# Editing a nanobody against a DUF721 protein

The starting nanobody covers a mostly helical surface, part hydrophobic and part polar, on a DUF721 domain-containing protein from Candidatus Yanofskybacteria.

Target: MFKSLNSRIAKKYGKIAKIQNTNIEIEKSFKSFMTEQFGPVAKNISCTVVYDNKANYAVFKFTNKTAANELSLRINELKRFLDKSGLKIGRIIIQ

Starting nanobody: QVQLQESGGGLVQPGGSLRLSCAASGTTLGGNVLGWYRQAPGKERELVASILSPDIIYYAESVEGRFTISRDNVKNTLYLQMNSLKPEDTAMYYCRDYNTKSWGQGTQVTVSS

Predicted complex (target, then binder):
């Protein structure tokens, strides 16, 4: 039995909305994590986060290599922090 | 046991300079987020400067351009060079290692004629 066109459209838009919500939630949780880990200097660390829903990974792109290296040492802490917030990310990539 | 010991405080005239030191034991300061805080009588403790690396440093607006934070990983010591001191810089100055959540006991800086 074929699904209605409205059902297929609703499913597609629901999926898009979930992806957008996940990006926003990751960004909020990550900002809290950075403040917890780095304190006041976090204000001077620029990072963008991109979530790839298809492969279930998040890419954290830094403008400063020292900051990227420091976050790399804390990947397990980051994963636990995100999981505690209900964000189960399969893979984290630091750039 | 992590211990932080500040030194270098004292009495100085307006426009003068002081260099504060914070020696660490029981931990290695390299790679840690470190900072200087100060507390004037009747006020809350406030952040003065913080450092992760030579290219990732934060200064409070009130001290930017006058104070310089740095560290010497060989001596395991954090520094604060304070120039052009003003009476409003009068406070107890504290060293903090943010990673170990450790505080020093403080060193008094008094700027008065």
């Amino acid at each position: 039995m074929f699904k209605s066109l409205n059902s297929r459209i609703a499913k597609k838009y629901g999926k898009i909305a979930k992806i957008q919500n996940t990006n926003i939630e990751i960004e909020k949780s990550f900002k809290s994590f950075m403040t917890e880990q780095f304190g006041p200097v976090a204000k001077n660390i620029s990072c963008t986060v991109v979530y790839d829903n298809k492969a279930n990974y998040a890419v954290f792109k830094f403008t400063n290599k020292t900051a990227a290296n420091e976050l790399s040492l804390r990947i397990n802490e980051l994963k636990r922090f995100l999981d505690k917030s209900g964000l189960k990310i399969g893979r984290i990539i630091i750039q | 046991q992590v211990q932080l010991q500040e030194s270098g405080g004292g009495l100085v005239q307006p426009g003068g300079s002081l260099r504060l030191s914070c020696a660490a034991s029981g931990t290695t300061l390299g790679g840690n987020v470190l900072g200087w805080y100060r507390q004037a009588p009747g006020k809350e403790r406030e952040l003065v400067a913080s450092i992760l690396s030579p290219d990732i440093i934060y200064y409070a607006e009130s001290v930017e351009g006058r104070f310089t934070i740095s560290r010497d990983n060989v001596k395991n010591t954090l520094y604060l060079q304070m120039n052009s001191l003003k009476p409003e810089d009068t406070a107890m100055y504290y060293c903090r290692d943010y990673n170990t959540k450790s505080w020093g006991q403080g060193t008094q800086v008094t700027v008065s004629s």

Nothing here is measured in a lab: structures and outcomes alike are computed. Numbering is sequential along each chain. Each variant edits the nanobody and is compared with the parent sequence, the best design so far.

## 1. Gly31Asp, Tyr58Asn, Asn99Leu

Q: Gly31 (CDR1) grazes target Glu70, Tyr58 (CDR2) packs against target Val41 and Lys43, and Asn99 (CDR3) brushes target Arg74. Would skipping these edits mean missing a better predicted binder?

A: No, predicted binding declines. No reliable pose emerges, and the blame cannot be assigned to one edit.

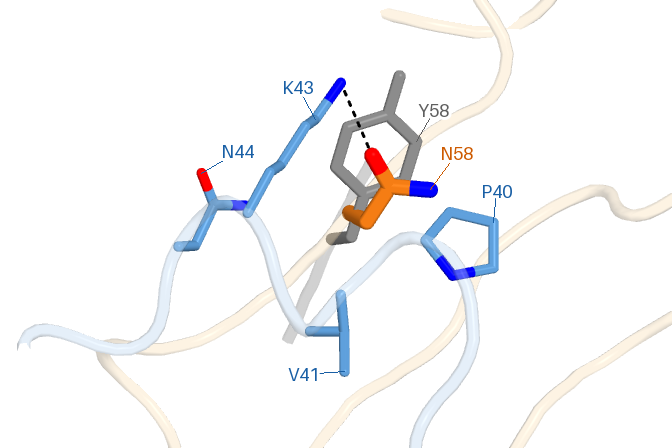
Tyr58Asn near target Pro40, Val41, Lys43 and Asn44, with the old side chain gray, the new orange and the target blue. Dashes in these pictures mark polar contacts in a single prediction; the text follows the consensus of the predictions, so the two can differ.

## 2. Gly31Ser, Leu52Ile, Ile57Met

Q: Gly31 skims target Glu70. In CDR2, Leu52 packs against target Phe38 and Glu70, and Ile57's backbone hydrogen-bonds to target Asn44. What do these edits do?

A: They weaken predicted binding. The changes are chemically mild, but the uncertain pose leaves no contacts to interpret.

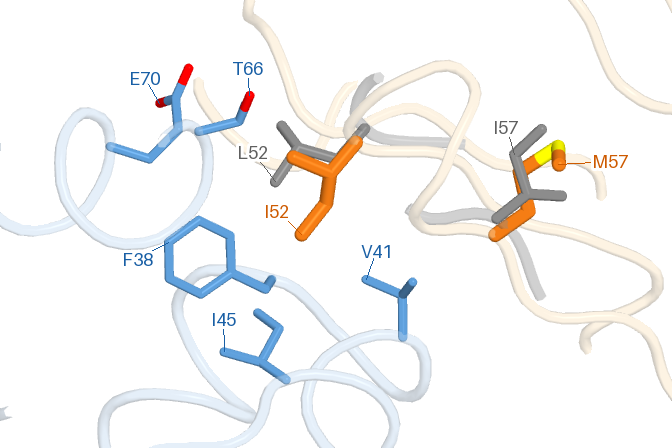
Leu52Ile and Ile57Met near target Phe38, Val41, Ile45 and Glu70.

## 3. Ser50Lys

Q: Ser50 in CDR2 rests against target Pro40. Is lysine an improvement or a liability?

A: It is a major predicted liability, with no dependable pose. A long, charged side chain probably cannot fit against the proline ring.

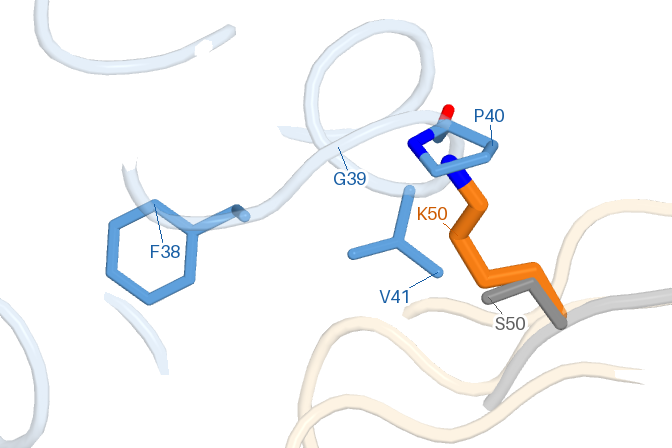
Ser50Lys, overlaid on the parent's pose, near target Phe38, Gly39, Pro40 and Val41.

## 4. Ser50Arg

Q: I'm tempted to drop Ser50Arg, at the same contact with target Pro40. Would I miss anything?

A: No, drop it; predicted binding falls sharply. The pose is again unresolved, consistent with too little room for a bulky cation.

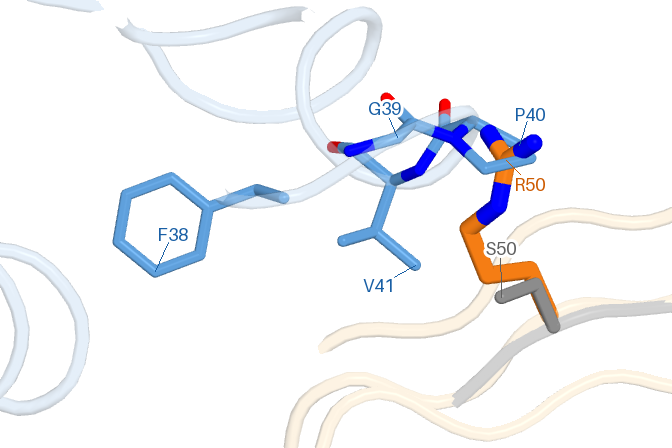
Ser50Arg, overlaid on the parent's pose, near target Phe38, Gly39, Pro40 and Val41.

## 5. Tyr58Gly

Q: Tyr58 lies against target Val41 and Lys43. What does glycine do here?

A: It greatly weakens predicted binding, and no convincing complex forms. Glycine removes the whole side chain and may loosen the backbone beside Ile57's hydrogen bond.

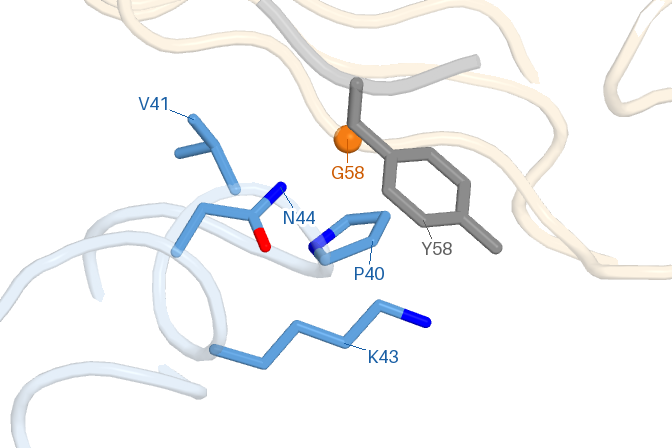
Tyr58Gly near target Pro40, Val41, Lys43 and Asn44.

## 6. Ser53Ala

Q: Ser53 in CDR2 only grazes target Thr66. Does alanine help or hurt?

A: Neither; predicted binding stays about the same, and the parent stands. Alanine makes the same faint contact, suggesting that the hydroxyl contributes little.

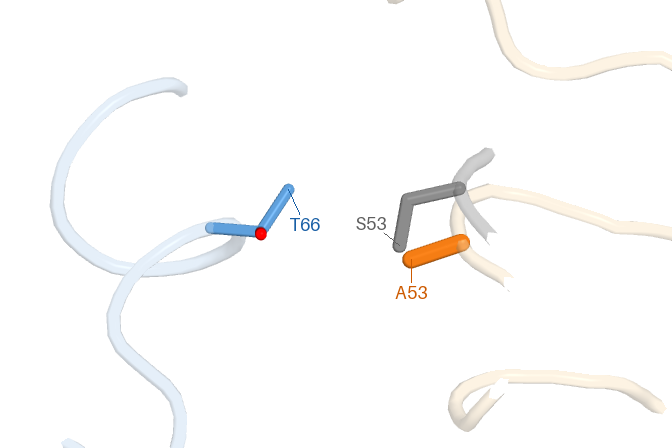
Ser53Ala beside target Thr66.

## 7. Ser53Arg

Q: Would passing over Ser53Arg, at that same light contact with target Thr66, mean missing a better predicted binder?

A: Yes, keep it; it is predicted to bind better and joins the parent sequence. Arginine packs against target Thr66 and forms a salt bridge with target Glu70, while binder Asp55 gains a backbone hydrogen bond to target Asn64. Reach and positive charge probably both matter.

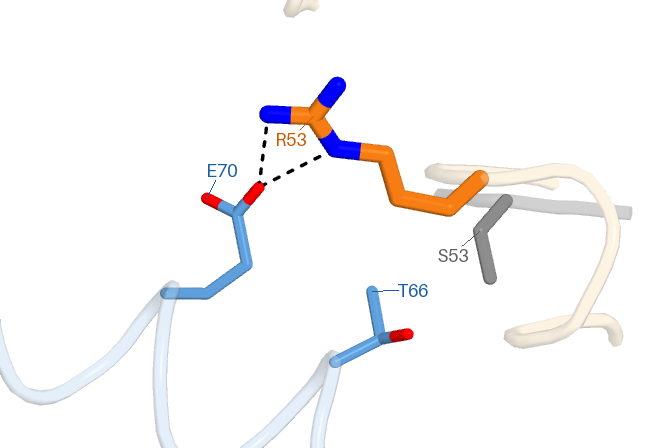
Ser53Arg beside target Thr66 and Glu70.

## 8. Ile56Leu

Q: Ile56 in CDR2 contacts target Val41, Ile45, Thr66 and Ala67. What does leucine do?

A: It strengthens predicted binding and is carried forward. Leucine keeps these contacts except Val41. Binder Val33 also loses Val41, and binder Tyr98 loses its hydrogen bond to target Glu36's backbone. These losses do not explain the gain; leucine's branching may simply fit better.

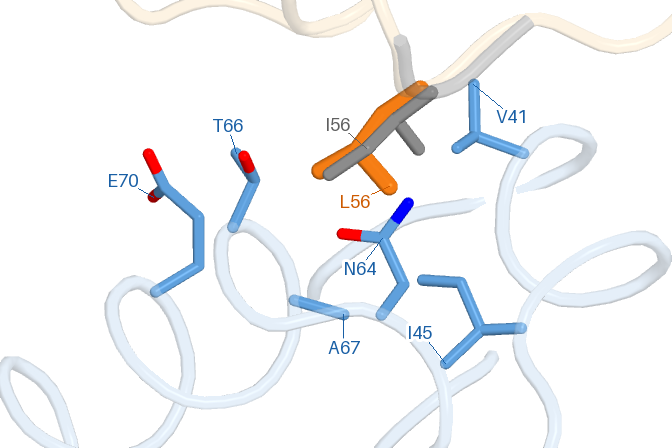
Ile56Leu among target Val41, Ile45, Thr66 and Ala67.

## 9. Leu52Ile

Q: Leu52 now touches target Phe38, Val41 and Glu70. Is isoleucine alone an improvement or a liability?

A: It is a predicted liability. Isoleucine retains Phe38 and Val41 but loses Glu70, and binder Tyr58 picks up target Pro40 as Tyr98 releases it. Branching nearer the backbone probably suits this site less well.

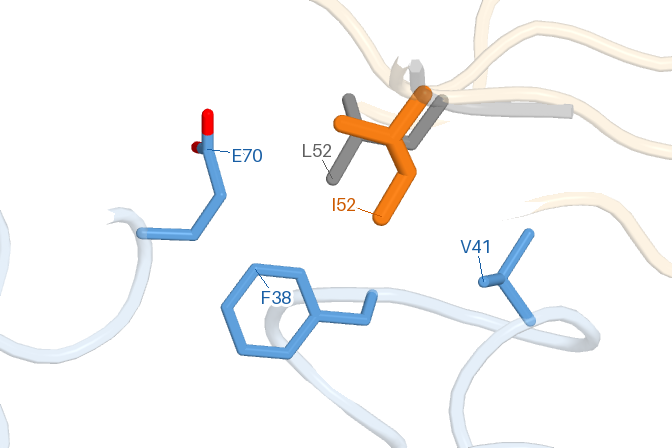
Leu52Ile beside target Phe38, Val41 and Glu70.

## 10. Ser50Asp, Leu52Tyr, Tyr98Arg

Q: Ser50 meets target Pro40, and Leu52 meets target Phe38, Val41 and Glu70. Tyr98 in CDR3 covers target Gly39 and Pro40 and hydrogen-bonds to target Thr35's backbone. Would skipping this variant be a loss?

A: No, predicted binding drops steeply. Tyr52 gains a hydrogen bond to Glu70 but loses Val41, Arg98 keeps the Thr35 bond but leaves Pro40, and Asp50 hardly reaches Pro40. Charges around this nonpolar patch may be costly, though the edits' effects cannot be separated.

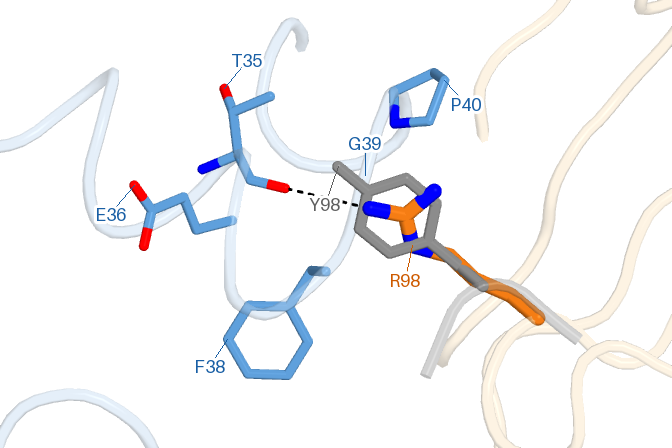
Tyr98Arg near target Thr35, Phe38, Gly39 and Pro40.

## 11. Arg53Ser

Q: Arg53 packs against target Thr66 and pairs with target Glu70. What does restoring serine do?

A: It weakens predicted binding. Serine merely brushes Thr66, the salt bridge disappears, and binder Leu52 loses target Val41. This supports a role for the charge pair.

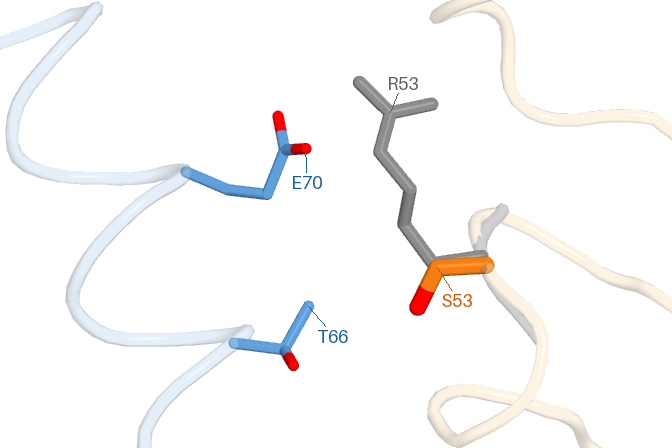
Arg53Ser beside target Thr66 and Glu70.

## 12. Gly31His

Q: Gly31 has no steady target contact in the current parent. Does histidine help or hurt?

A: It improves predicted binding and enters the parent sequence. His31 hydrogen-bonds to target Glu70, packs against it and target Leu73, and makes a backbone hydrogen bond with target Arg74. Binder Asn99 also gains a bond to target Gln37's backbone. A ring that can both pack and hydrogen-bond likely suits this mixed helical face.

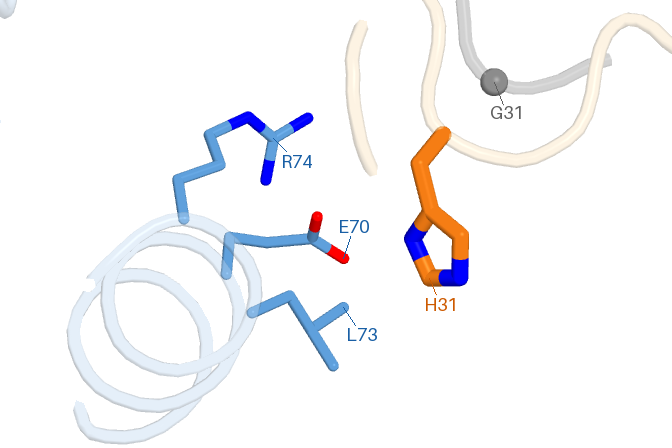
Gly31His beside target Glu70, Leu73 and Arg74.

## 13. Asp55Leu

Q: Asp55 in CDR2 hydrogen-bonds to target Asn64 and Thr66. If I drop Asp55Leu, do I miss a better predicted binder?

A: No, predicted binding is much weaker. Only a backbone bond to Asn64 remains, and binder His31 loses its hydrogen bonds and its contact with target Leu73. Leucine's side chain cannot accept hydrogen bonds, so the carboxylate probably helps anchor the wider interface.

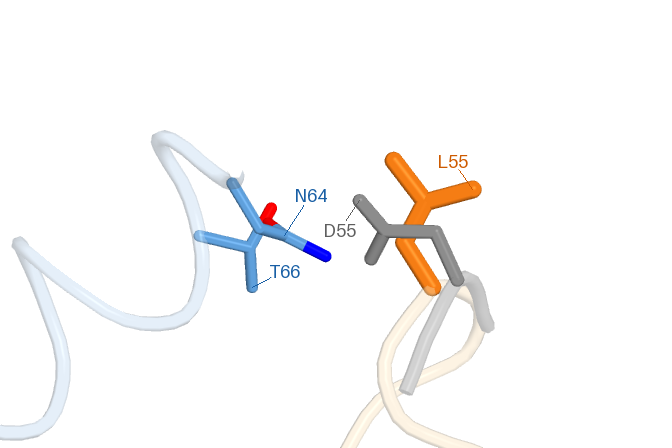
Asp55Leu beside target Asn64 and Thr66.

## 14. Ile51Phe, Arg53Tyr, Asp55Ser

Q: Ile51 in CDR2 grazes target Val41, Arg53 pairs with target Glu70, and Asp55 bonds to target Asn64 and Thr66. What do these edits do?

A: They weaken predicted binding severely, leaving no trustworthy pose. Removing both charged anchors is a plausible cause, though Phe51 may contribute.

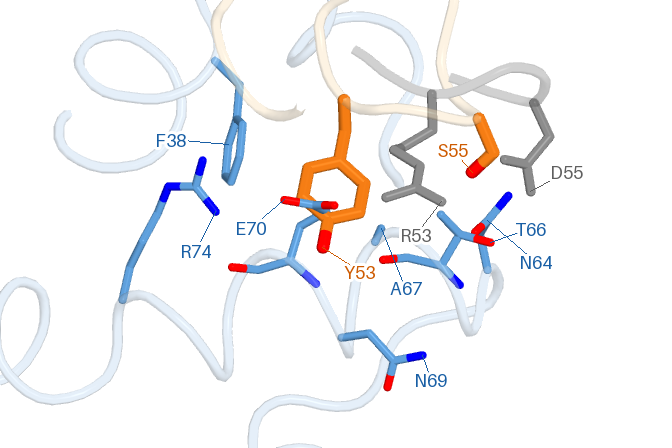
Arg53Tyr and Asp55Ser, overlaid on the parent's pose, near target Asn64, Thr66 and Glu70.

## 15. Val33Ile, Ile51Phe, Leu56Trp

Q: Val33 in CDR1 touches target Phe38, Ile51 skims target Val41, and Leu56 sits against target Ile45, Thr66 and Ala67. Are larger side chains an improvement or a liability?

A: Together they are a large predicted liability, and the binder's placement becomes uncertain. Their combined bulk may crowd the interface.

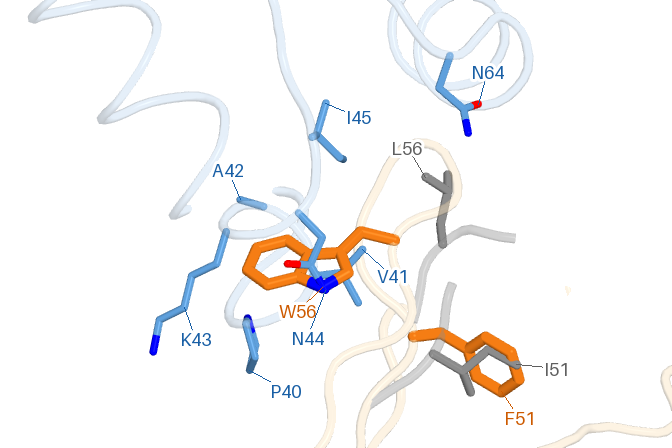
Leu56Trp and Ile51Phe, overlaid on the parent's pose, near target Val41, Asn44, Ile45 and Asn64.

## 16. Leu56Glu, Tyr58Asn, Asn99Arg

Q: Leu56 contacts target Ile45, Thr66 and Ala67, Tyr58 contacts target Pro40 and Lys43, and Asn99 bonds to target Gln37's backbone. Would skipping this variant be a loss?

A: No, predicted binding declines greatly, without a clear pose. Burying glutamate beside target Ile45 could be costly, but the other edits remain suspects.

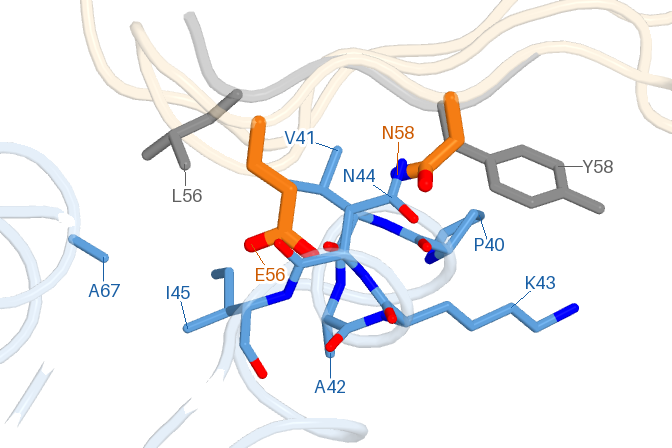
Leu56Glu and Tyr58Asn, overlaid on the parent's pose, near target Pro40, Lys43, Ile45 and Ala67.

## 17. Leu29Phe, Asn32Arg, Tyr58Ala

Q: Leu29 and Asn32 in CDR1 make no steady target contact, while Tyr58 touches target Pro40 and Lys43. What do these edits do?

A: They strengthen predicted binding, and all are kept. Phe29 and Arg32 still lack steady contacts, and Ala58 retains only Pro40, so contacts do not explain the gain and no single edit earns credit. In this background, at least, the tyrosine ring is dispensable.

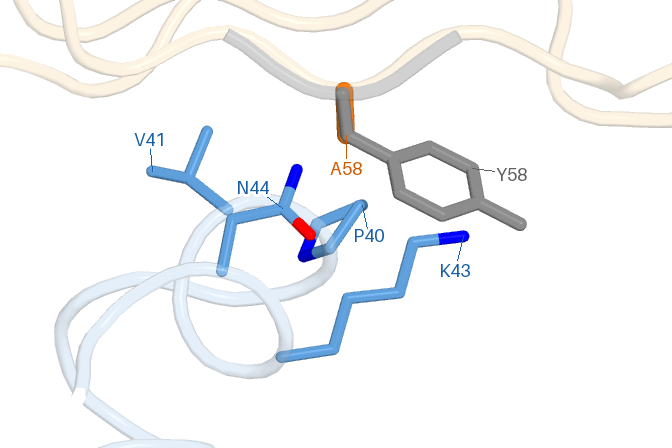
Tyr58Ala near target Pro40, Val41, Lys43 and Asn44.

## What the target wants

The best design carries Leu29Phe, Gly31His, Asn32Arg, Ser53Arg, Ile56Leu and Tyr58Ala. It has a confidently modelled interface and is predicted to bind far better than the start.

Final nanobody: QVQLQESGGGLVQPGGSLRLSCAASGTTFGHRVLGWYRQAPGKERELVASILRPDLIAYAESVEGRFTISRDNVKNTLYLQMNSLKPEDTAMYYCRDYNTKSWGQGTQVTVSS

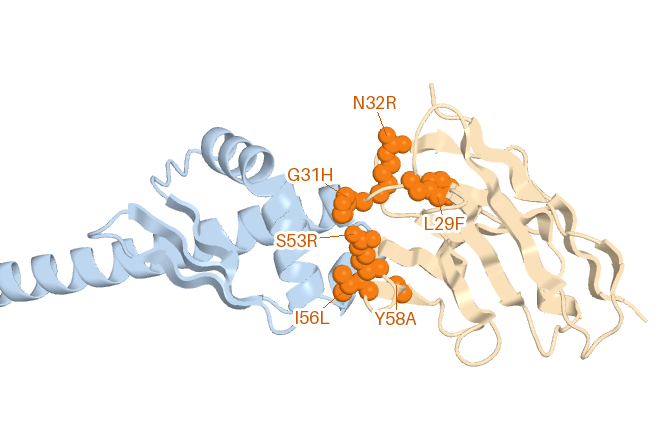
The final complex, with the target pale blue, the binder pale orange and changed side chains as orange spheres.

The predictions favor engaging target Glu70 with a long cation at binder position 53 and histidine at 31, plus aspartate at 55 to hydrogen-bond with target Asn64 and Thr66. They prefer leucine to isoleucine both at 52, against target Phe38, and at 56, against target Ile45 and Ala67. Around target Phe38 and Pro40, the best design retains small Ser50 and nonpolar packing from Val33, Leu47 and Tyr98.

The predictions argue against bulky cations at binder position 50, serine at 53, leucine at 55 and glycine at 58, although alanine is tolerated there in combination. Tryptophan or glutamate at 56 and phenylalanine at 51 also look risky, but that evidence comes only from combined edits.